How does a small protein hold a surface that mixes backbone hydrogen-bonding groups, oily side chains and scattered charges? That is the problem posed by this site on the conjugative transposon protein TraN from Flavobacteriaceae. A 68-residue minibinder meets it with a strand and two helices. All structures here are computed rather than measured, as is every verdict on whether binding rises, falls or holds.

Target sequence: MRLENIVFDKEELYFVIQIRNNSTLDYDLDFLNLSVETRQKGKRKSLQRLYKEPIFKHHLSSKIVVNETVRLIYVMPKFSLSNDRRVILELNEKDGERNIEMKVSHKYINNPN

Starting binder: NLFKIIKYFVGRIYRGGGEVMREKPPITLEELRDLVLEYVREHPEEDNRKKLQLIARIDELIEEEARQ

Backbone model:
């Protein structure tokens, strides 16, 4: 009988995201998307960005009041995080003017501080 | 500064291998399970099969944590 390493296939990735509105205007949240971006070493042939649908997401409101902090929780299916991949968090505002993109390296996800 | 509104944590309760315990996680497994269950109860009209599977998985993780 062999010990199987099936933990990687059964684990989920849990993202707890805090957003503080430090601006002078309330932020009307349209959506937050999580995607995985893959790039080639040395020469970039294409930038592949794949949206990952969450198993579960939770947030308290669709509006982030000035100076308020909200917590978003995203539970994602497991995916591989290699050196050539990173997570993209895309935060979109209704009316579209303050759209924010955050790139999170695989190192930070594998070893969060 | 409009771009300082994102902060994140990555919780890898099993992928850490060893404990990396500088700070408490921002949410416990039990709290997360309760949030998912609350959502399922409030939204019976939705297809909640994946969420129920997630609850079962979280319960497994809680049991494994208790064995340490």
């Amino acid at each position: 009988m062999r010990l199987e390493n099936i933990v990687f296939d059964k684990e989920e990735l849990y993202f707890v995201i805090q957003i503080r509105n430090n601006s002078t205007l309330d932020y009307d949240l349209d959506f937050l998307n999580l995607s995985v971006e893959t790039r080639q070493k040395g020469k970039r042939k294409s930038l592949q960005r794949l949206y990952k649908e969450p198993i579960f997401k939770h947030h308290l409101s669709s509006k982030i009041v000035v100076n308020e902090t909200v917590r978003l929780i995203y539970v994602m299916p497991k995916f591989s995080l290699s050196n050539d991949r990173r997570v993209i968090l895309e935060l979109n505002e209704k009316d579209g003017e303050r759209n924010i993109e955050m790139k999170v390296s695989h190192k930070y996800i594998n070893n969060p501080n | 500064n409009l771009f300082k509104i994102i902060k994140y944590f990555v919780g890898r309760i099993y992928r850490g291998g060893g404990e990396v315990m500088r700070e408490k996680p921002p949410i416990t497994l039990e709290e997360l399970r309760d949030l998912v269950l609350e959502y399922v109860r409030e939204h019976p009209e939705e297809d909640n099969r994946k969420k129920l599977q997630l609850i079962a998985r979280i319960d497994e993780l809680i049991e494994e944590e208790a064995r340490q």

Each design is made from, and compared with, the reference, meaning the best binder so far. Residues belong to the binder unless marked as the target's.

Would I58K, replacing a second-helix residue that only grazes target Y14, tighten or loosen the grip?

Prediction: Loosen it. No reliable bound arrangement emerges. Lysine may be bringing charge into a spot that suits a hydrocarbon.

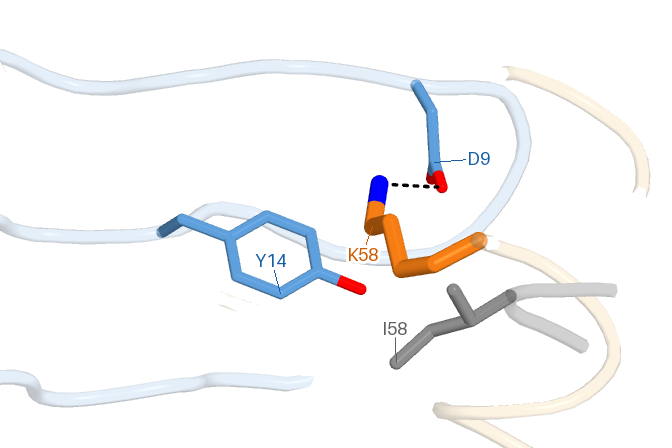
I58K near target D9 and Y14, with the old side chain gray, the new one orange and target residues blue. These views use one predicted model apiece and draw its polar contacts as dashes; the discussion ignores those that don't recur across predictions.

E31, in the first helix, forms a salt bridge with target R71. Would you keep E31D or drop it?

Prediction: Either way; binding hardly shifts, so the reference stays. The shorter aspartate loses the bridge and the binder repositions, suggesting that this charge pair is dispensable.

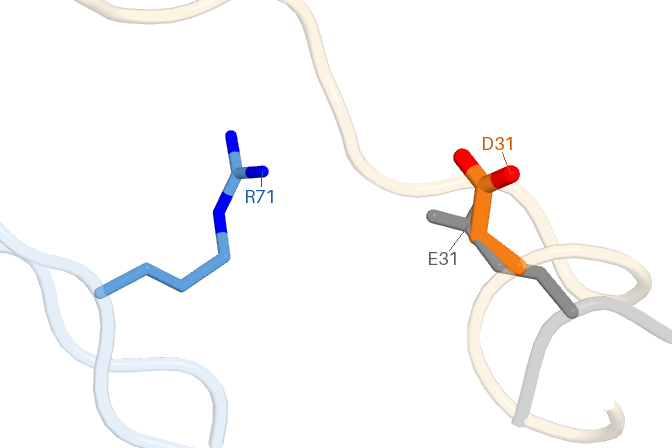
E31D beside target R71.

L54, in the second helix, rests against target E12, I55 and V75. With L54I, does the binder become less sticky?

Prediction: No, about equally sticky, and the reference stands. In a shifted pose, isoleucine keeps those partners and adds target Y14. Either hydrophobic shape seems acceptable.

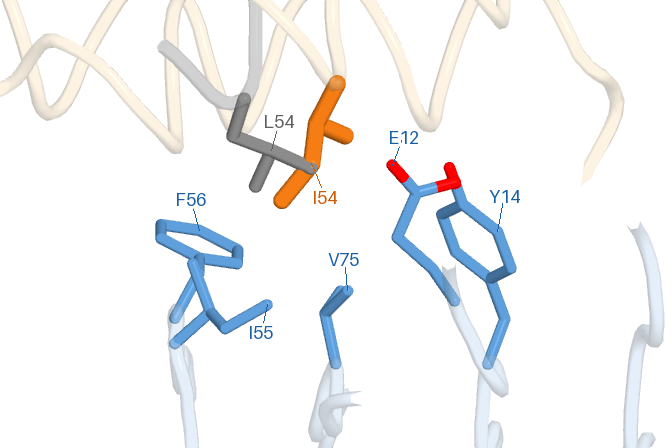
L54I among target E12, Y14, I55, F56 and V75.

Strand residue I5 lightly brushes target Q18 and I19. Would I5H tighten or loosen the grip?

Prediction: Neither, likely, so I5 remains. The binder moves, and histidine makes backbone hydrogen bonds with target N22 and S23, while F9 loses its bond to target V16. These changes may cancel.

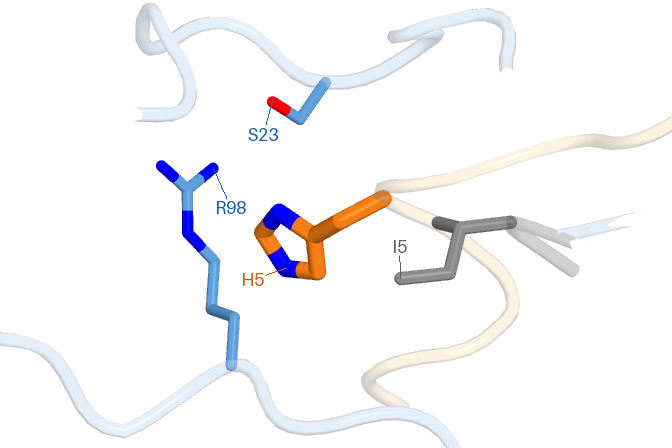
I5H near target S23 and R98, with the old binder laid onto the new pose.

E31 pairs with target R71, L32 lies against target Y14, F56 and V75, and L61 skims target Y14. Would you keep a design combining E31A, L32N and L61V?

Prediction: Drop it; binding suffers. No convincing complex forms. A polar asparagine facing the hydrophobic patch is a plausible cause, though the substitutions cannot be separated.

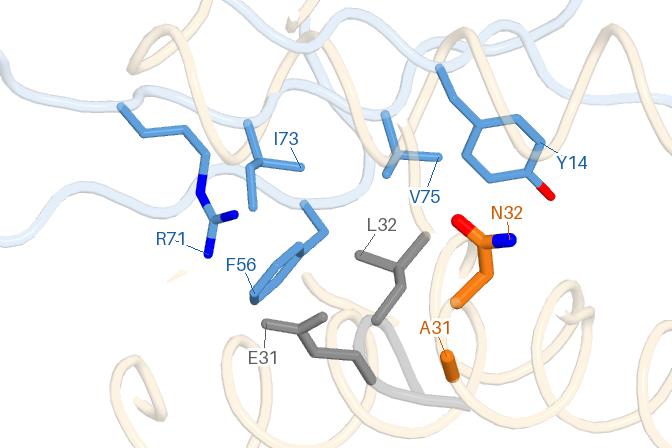
L32N and E31A laid onto the reference pose, with target Y14, F56, R71, I73 and V75.

Do F9Q, L32S and L61Q together make the binder less sticky? F9 bonds through its backbone to target V16, while the leucines sit as just described.

Prediction: Yes, less sticky. The binder's placement becomes uncertain. Making three oily side chains polar could weaken the interface, the binder's own fold, or both.

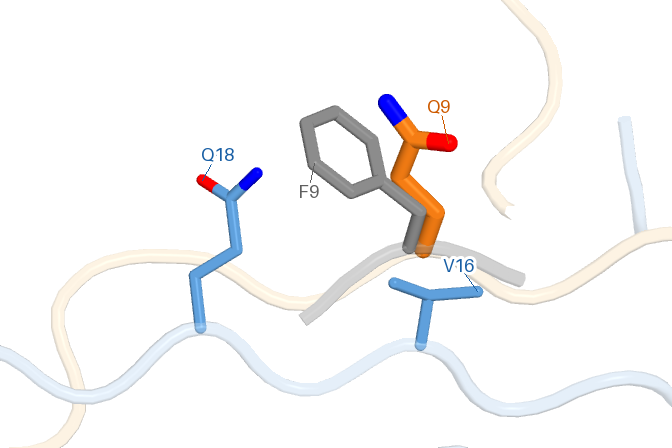
F9Q beside target V16 and Q18.

R57, in the second helix, leans on target E12 and forms a salt bridge with it. Would R57K tighten or loosen the grip?

Prediction: Tighten it greatly, and this becomes the reference. Lysine keeps the bridge and adds a hydrogen bond to the backbone of target K10. As the pose shifts, R12 pairs with target E11 and V10 bonds to the backbone of target N113. Lysine's compact charged tip may fit this loop better than arginine's broad one.

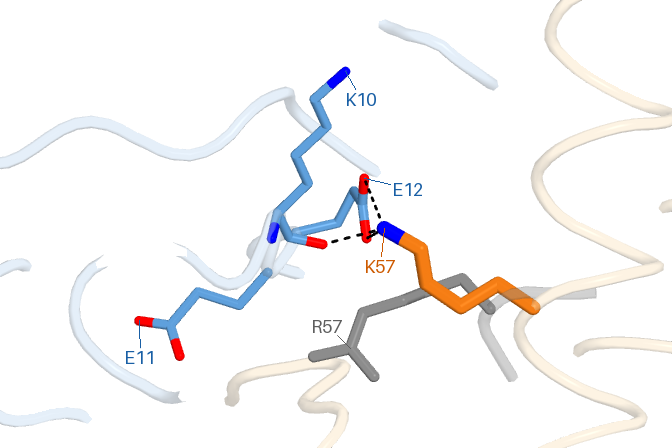
R57K with target K10, E11 and E12.

Loop residue R15 has no lasting target partner, V36 touches target F56, and K50 grazes target I55. Is a design with R15D, V36N and K50R worth keeping?

Prediction: Drop it; binding suffers badly. No dependable pose is found. Losing hydrophobic cover on target F56 may contribute, as may the charge reversal.

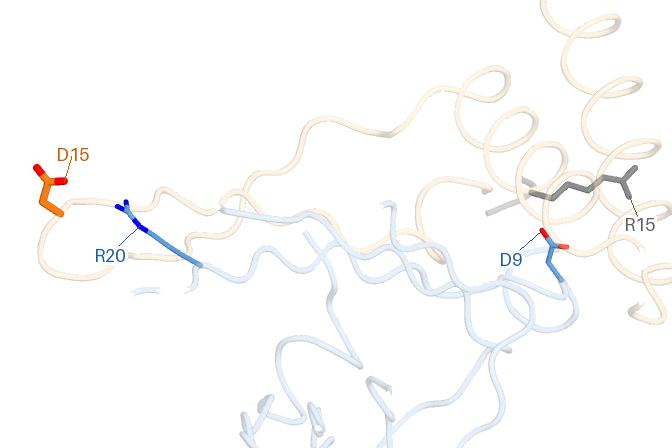
R15D laid onto the reference pose, with target D9 and R20.

Strand residue Y8 sits against target I17, M102 and V104. Does Y8I make the binder less sticky?

Prediction: No, it becomes stickier, and the substitution is carried forward. Isoleucine contacts target I17, V104 and Y108, while V10 gains target L13 and Y108. A smaller, branched side chain that favors strands probably nests better on this nonpolar surface.

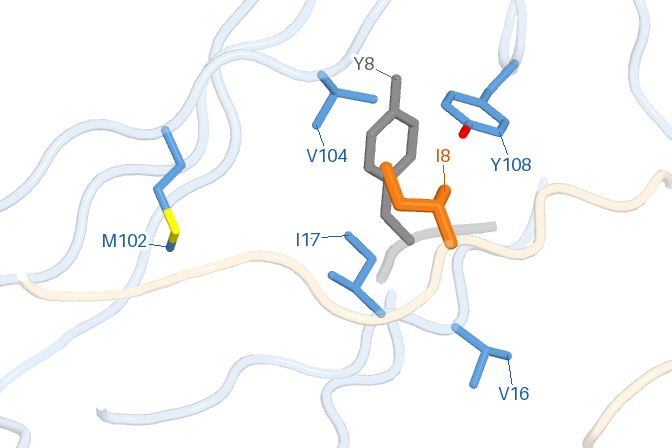
Y8I among target V16, I17, M102, V104 and Y108.

K7 pairs with the backbone of target Q18, V10 contacts target L13, F15, Y108 and N113, and loop residue R22 bonds to target N111. Would K7I, V10N and R22D together tighten or loosen the grip?

Prediction: Loosen it sharply. The strand realigns: I7 meets target I17, L89 and M102, and N10 bonds to the backbone of target Y14. D22 finds no stable partner. Rearranging the strand's pattern of polar and oily residues may favor a poorer alignment.

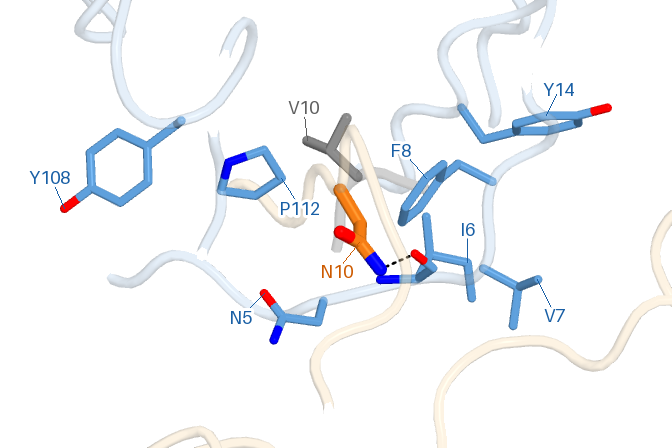
V10N with target F8, Y14, Y108, P112 and nearby residues.

R22 bonds to target N111, L35 covers target F56 and H58, and K57 engages target K10 and E12. Would you keep or drop the combination R22L, L35N and K57E?

Prediction: Drop it; binding falls steeply. The binder has no clear placement. Repulsion between E57 and target E12 is one possible cause, lost hydrophobic packing at position 35 another.

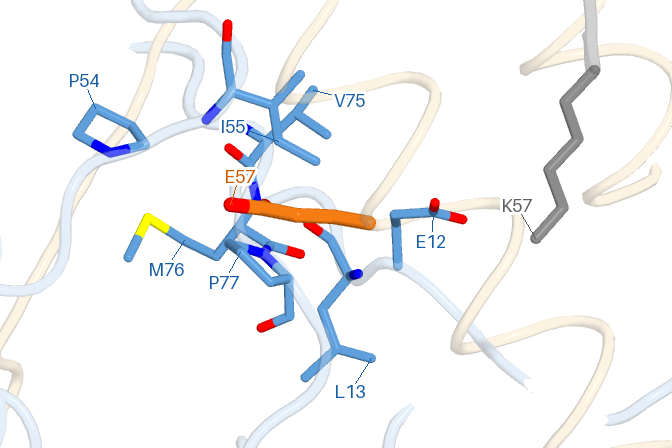
K57E laid onto the reference pose, with target residues including E12, I55 and V75.

K4 pairs with the backbone of target R20, V10 contacts target L13, F15, Y108 and N113, and the binder's own Y14 touches target E11. With K4I, V10I and Y14A, is the binder less sticky?

Prediction: No, stickier, and all three enter the reference. I4 lies against target N21, Y27 and I100. I10 contacts target F15, Y108, P112 and N113, and A14 still touches target E11. Added hydrophobic packing along the strand may explain the gain, but no single substitution can be credited.

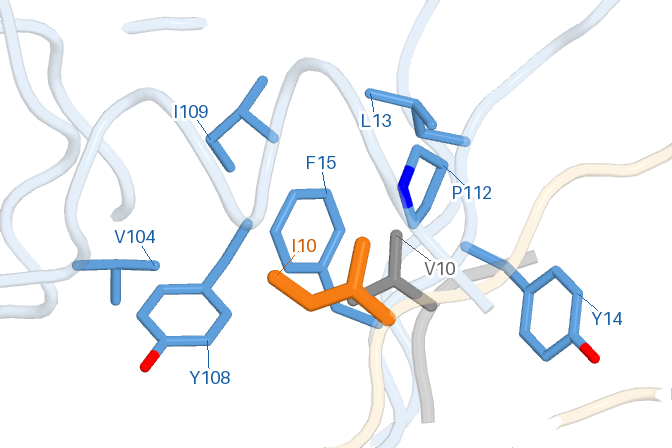
V10I with target residues including L13, F15, Y108 and P112.

K7 makes a backbone hydrogen bond with target Q18. Would K7S tighten or loosen the hold?

Prediction: Loosen it greatly. Serine bonds to target V16 instead, and F9 loses its packing against target V16 and N113. Although the original bond uses only backbone atoms, the side chain apparently helps keep the strand aligned.

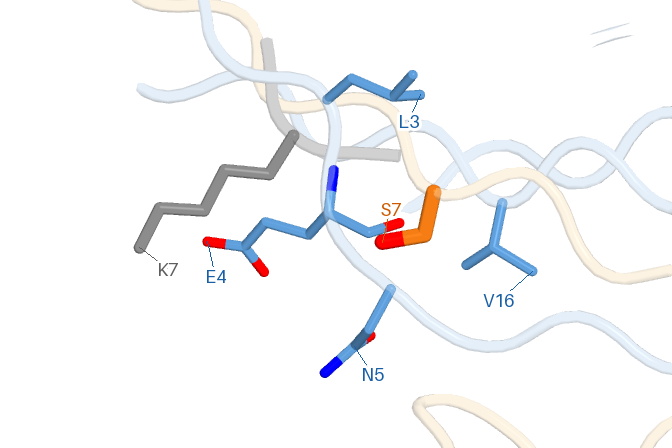
K7S near target L3, E4, N5 and V16, with the old binder laid onto the new pose.

I6 touches target M102, A14 touches target E11, and K57 holds target K10 and E12. Would you keep a design carrying I6L, A14I and K57L?

Prediction: Drop it; binding suffers severely. No trustworthy complex appears. Leucine cannot replace lysine's salt bridge, though the other substitutions may also matter.

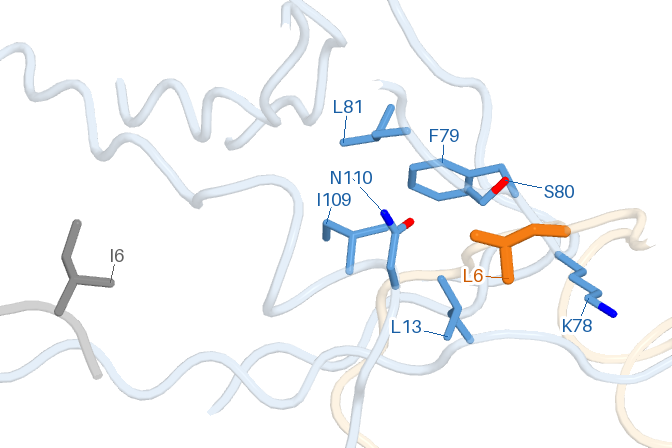
I6L laid onto the reference pose, with target residues including L13, F79 and I109.

L2, near the start of the chain, just brushes target S23. Does L2I leave the binder less sticky?

Prediction: Yes, far less sticky. Isoleucine reaches target R98 and the pose shifts, with hydrogen bonds lost from I10 to target N113 and from K51 to target I55. The local contacts do not explain so large an effect.

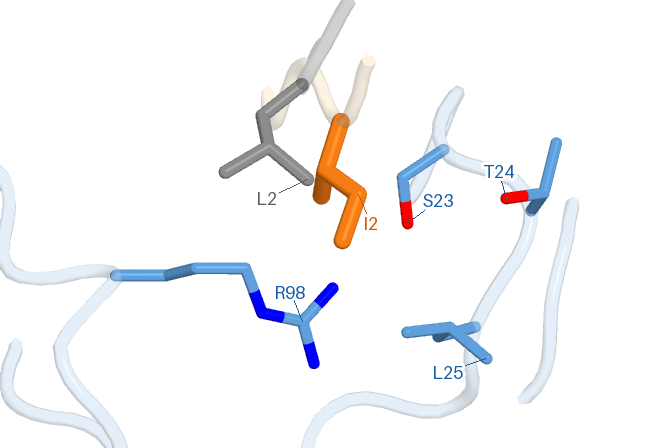
L2I with target S23, T24, L25 and R98.

L35, in the first helix, presses against target F56 and H58. Would L35T tighten or loosen the grip?

Prediction: Loosen it by a wide margin. Threonine touches the same partners, but the strand's contacts change, with I8 losing target I17 and F9 losing target Y14 and N113. A shorter, partly polar side chain may cover the target's rings less well.

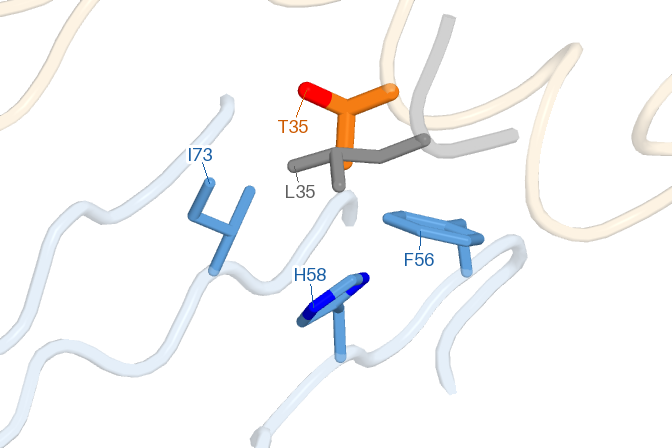
L35T beside target F56, H58 and I73.

The best design overall carries K4I, Y8I, V10I, Y14A and R57K. It has a confidently modelled interface and is predicted to bind far better than the start.

Final binder: NLFIIIKIFIGRIARGGGEVMREKPPITLEELRDLVLEYVREHPEEDNRKKLQLIAKIDELIEEEARQ

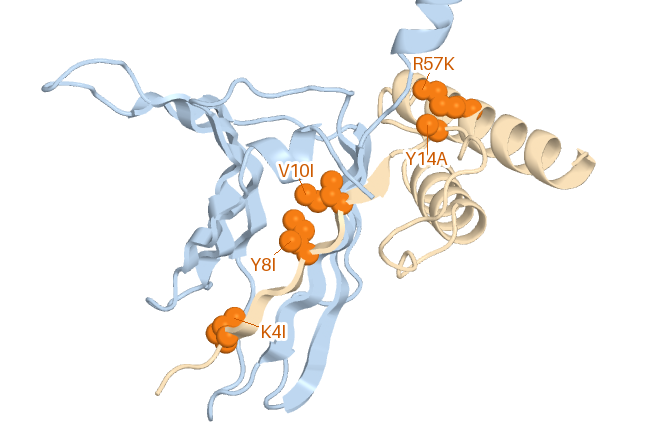
The final complex, with the target pale blue, the binder pale orange and side chains that differ from the start as orange spheres.

What does this target want from a binder?

The predictions favor a strand whose backbone pairs with target Y14, V16, Q18 and R20, and whose alternating positions 4, 6, 8 and 10 present branched hydrophobic side chains. Isoleucine at 8 has the most direct support. On the helices, they favor nonpolar residues at 32, 35, 36 and 54 over the patch around target F56 and V75, with lysine at 57 beside target K10 and E12. The salt bridge from position 31 appears optional.

They disfavor polar replacements on the hydrophobic faces, lysine at 58 and loss of the positive charge at 57, although much of that evidence comes from combined substitutions. They also favor leaving L2, K7 and L35 alone, since a single substitution at each sharply weakens predicted binding.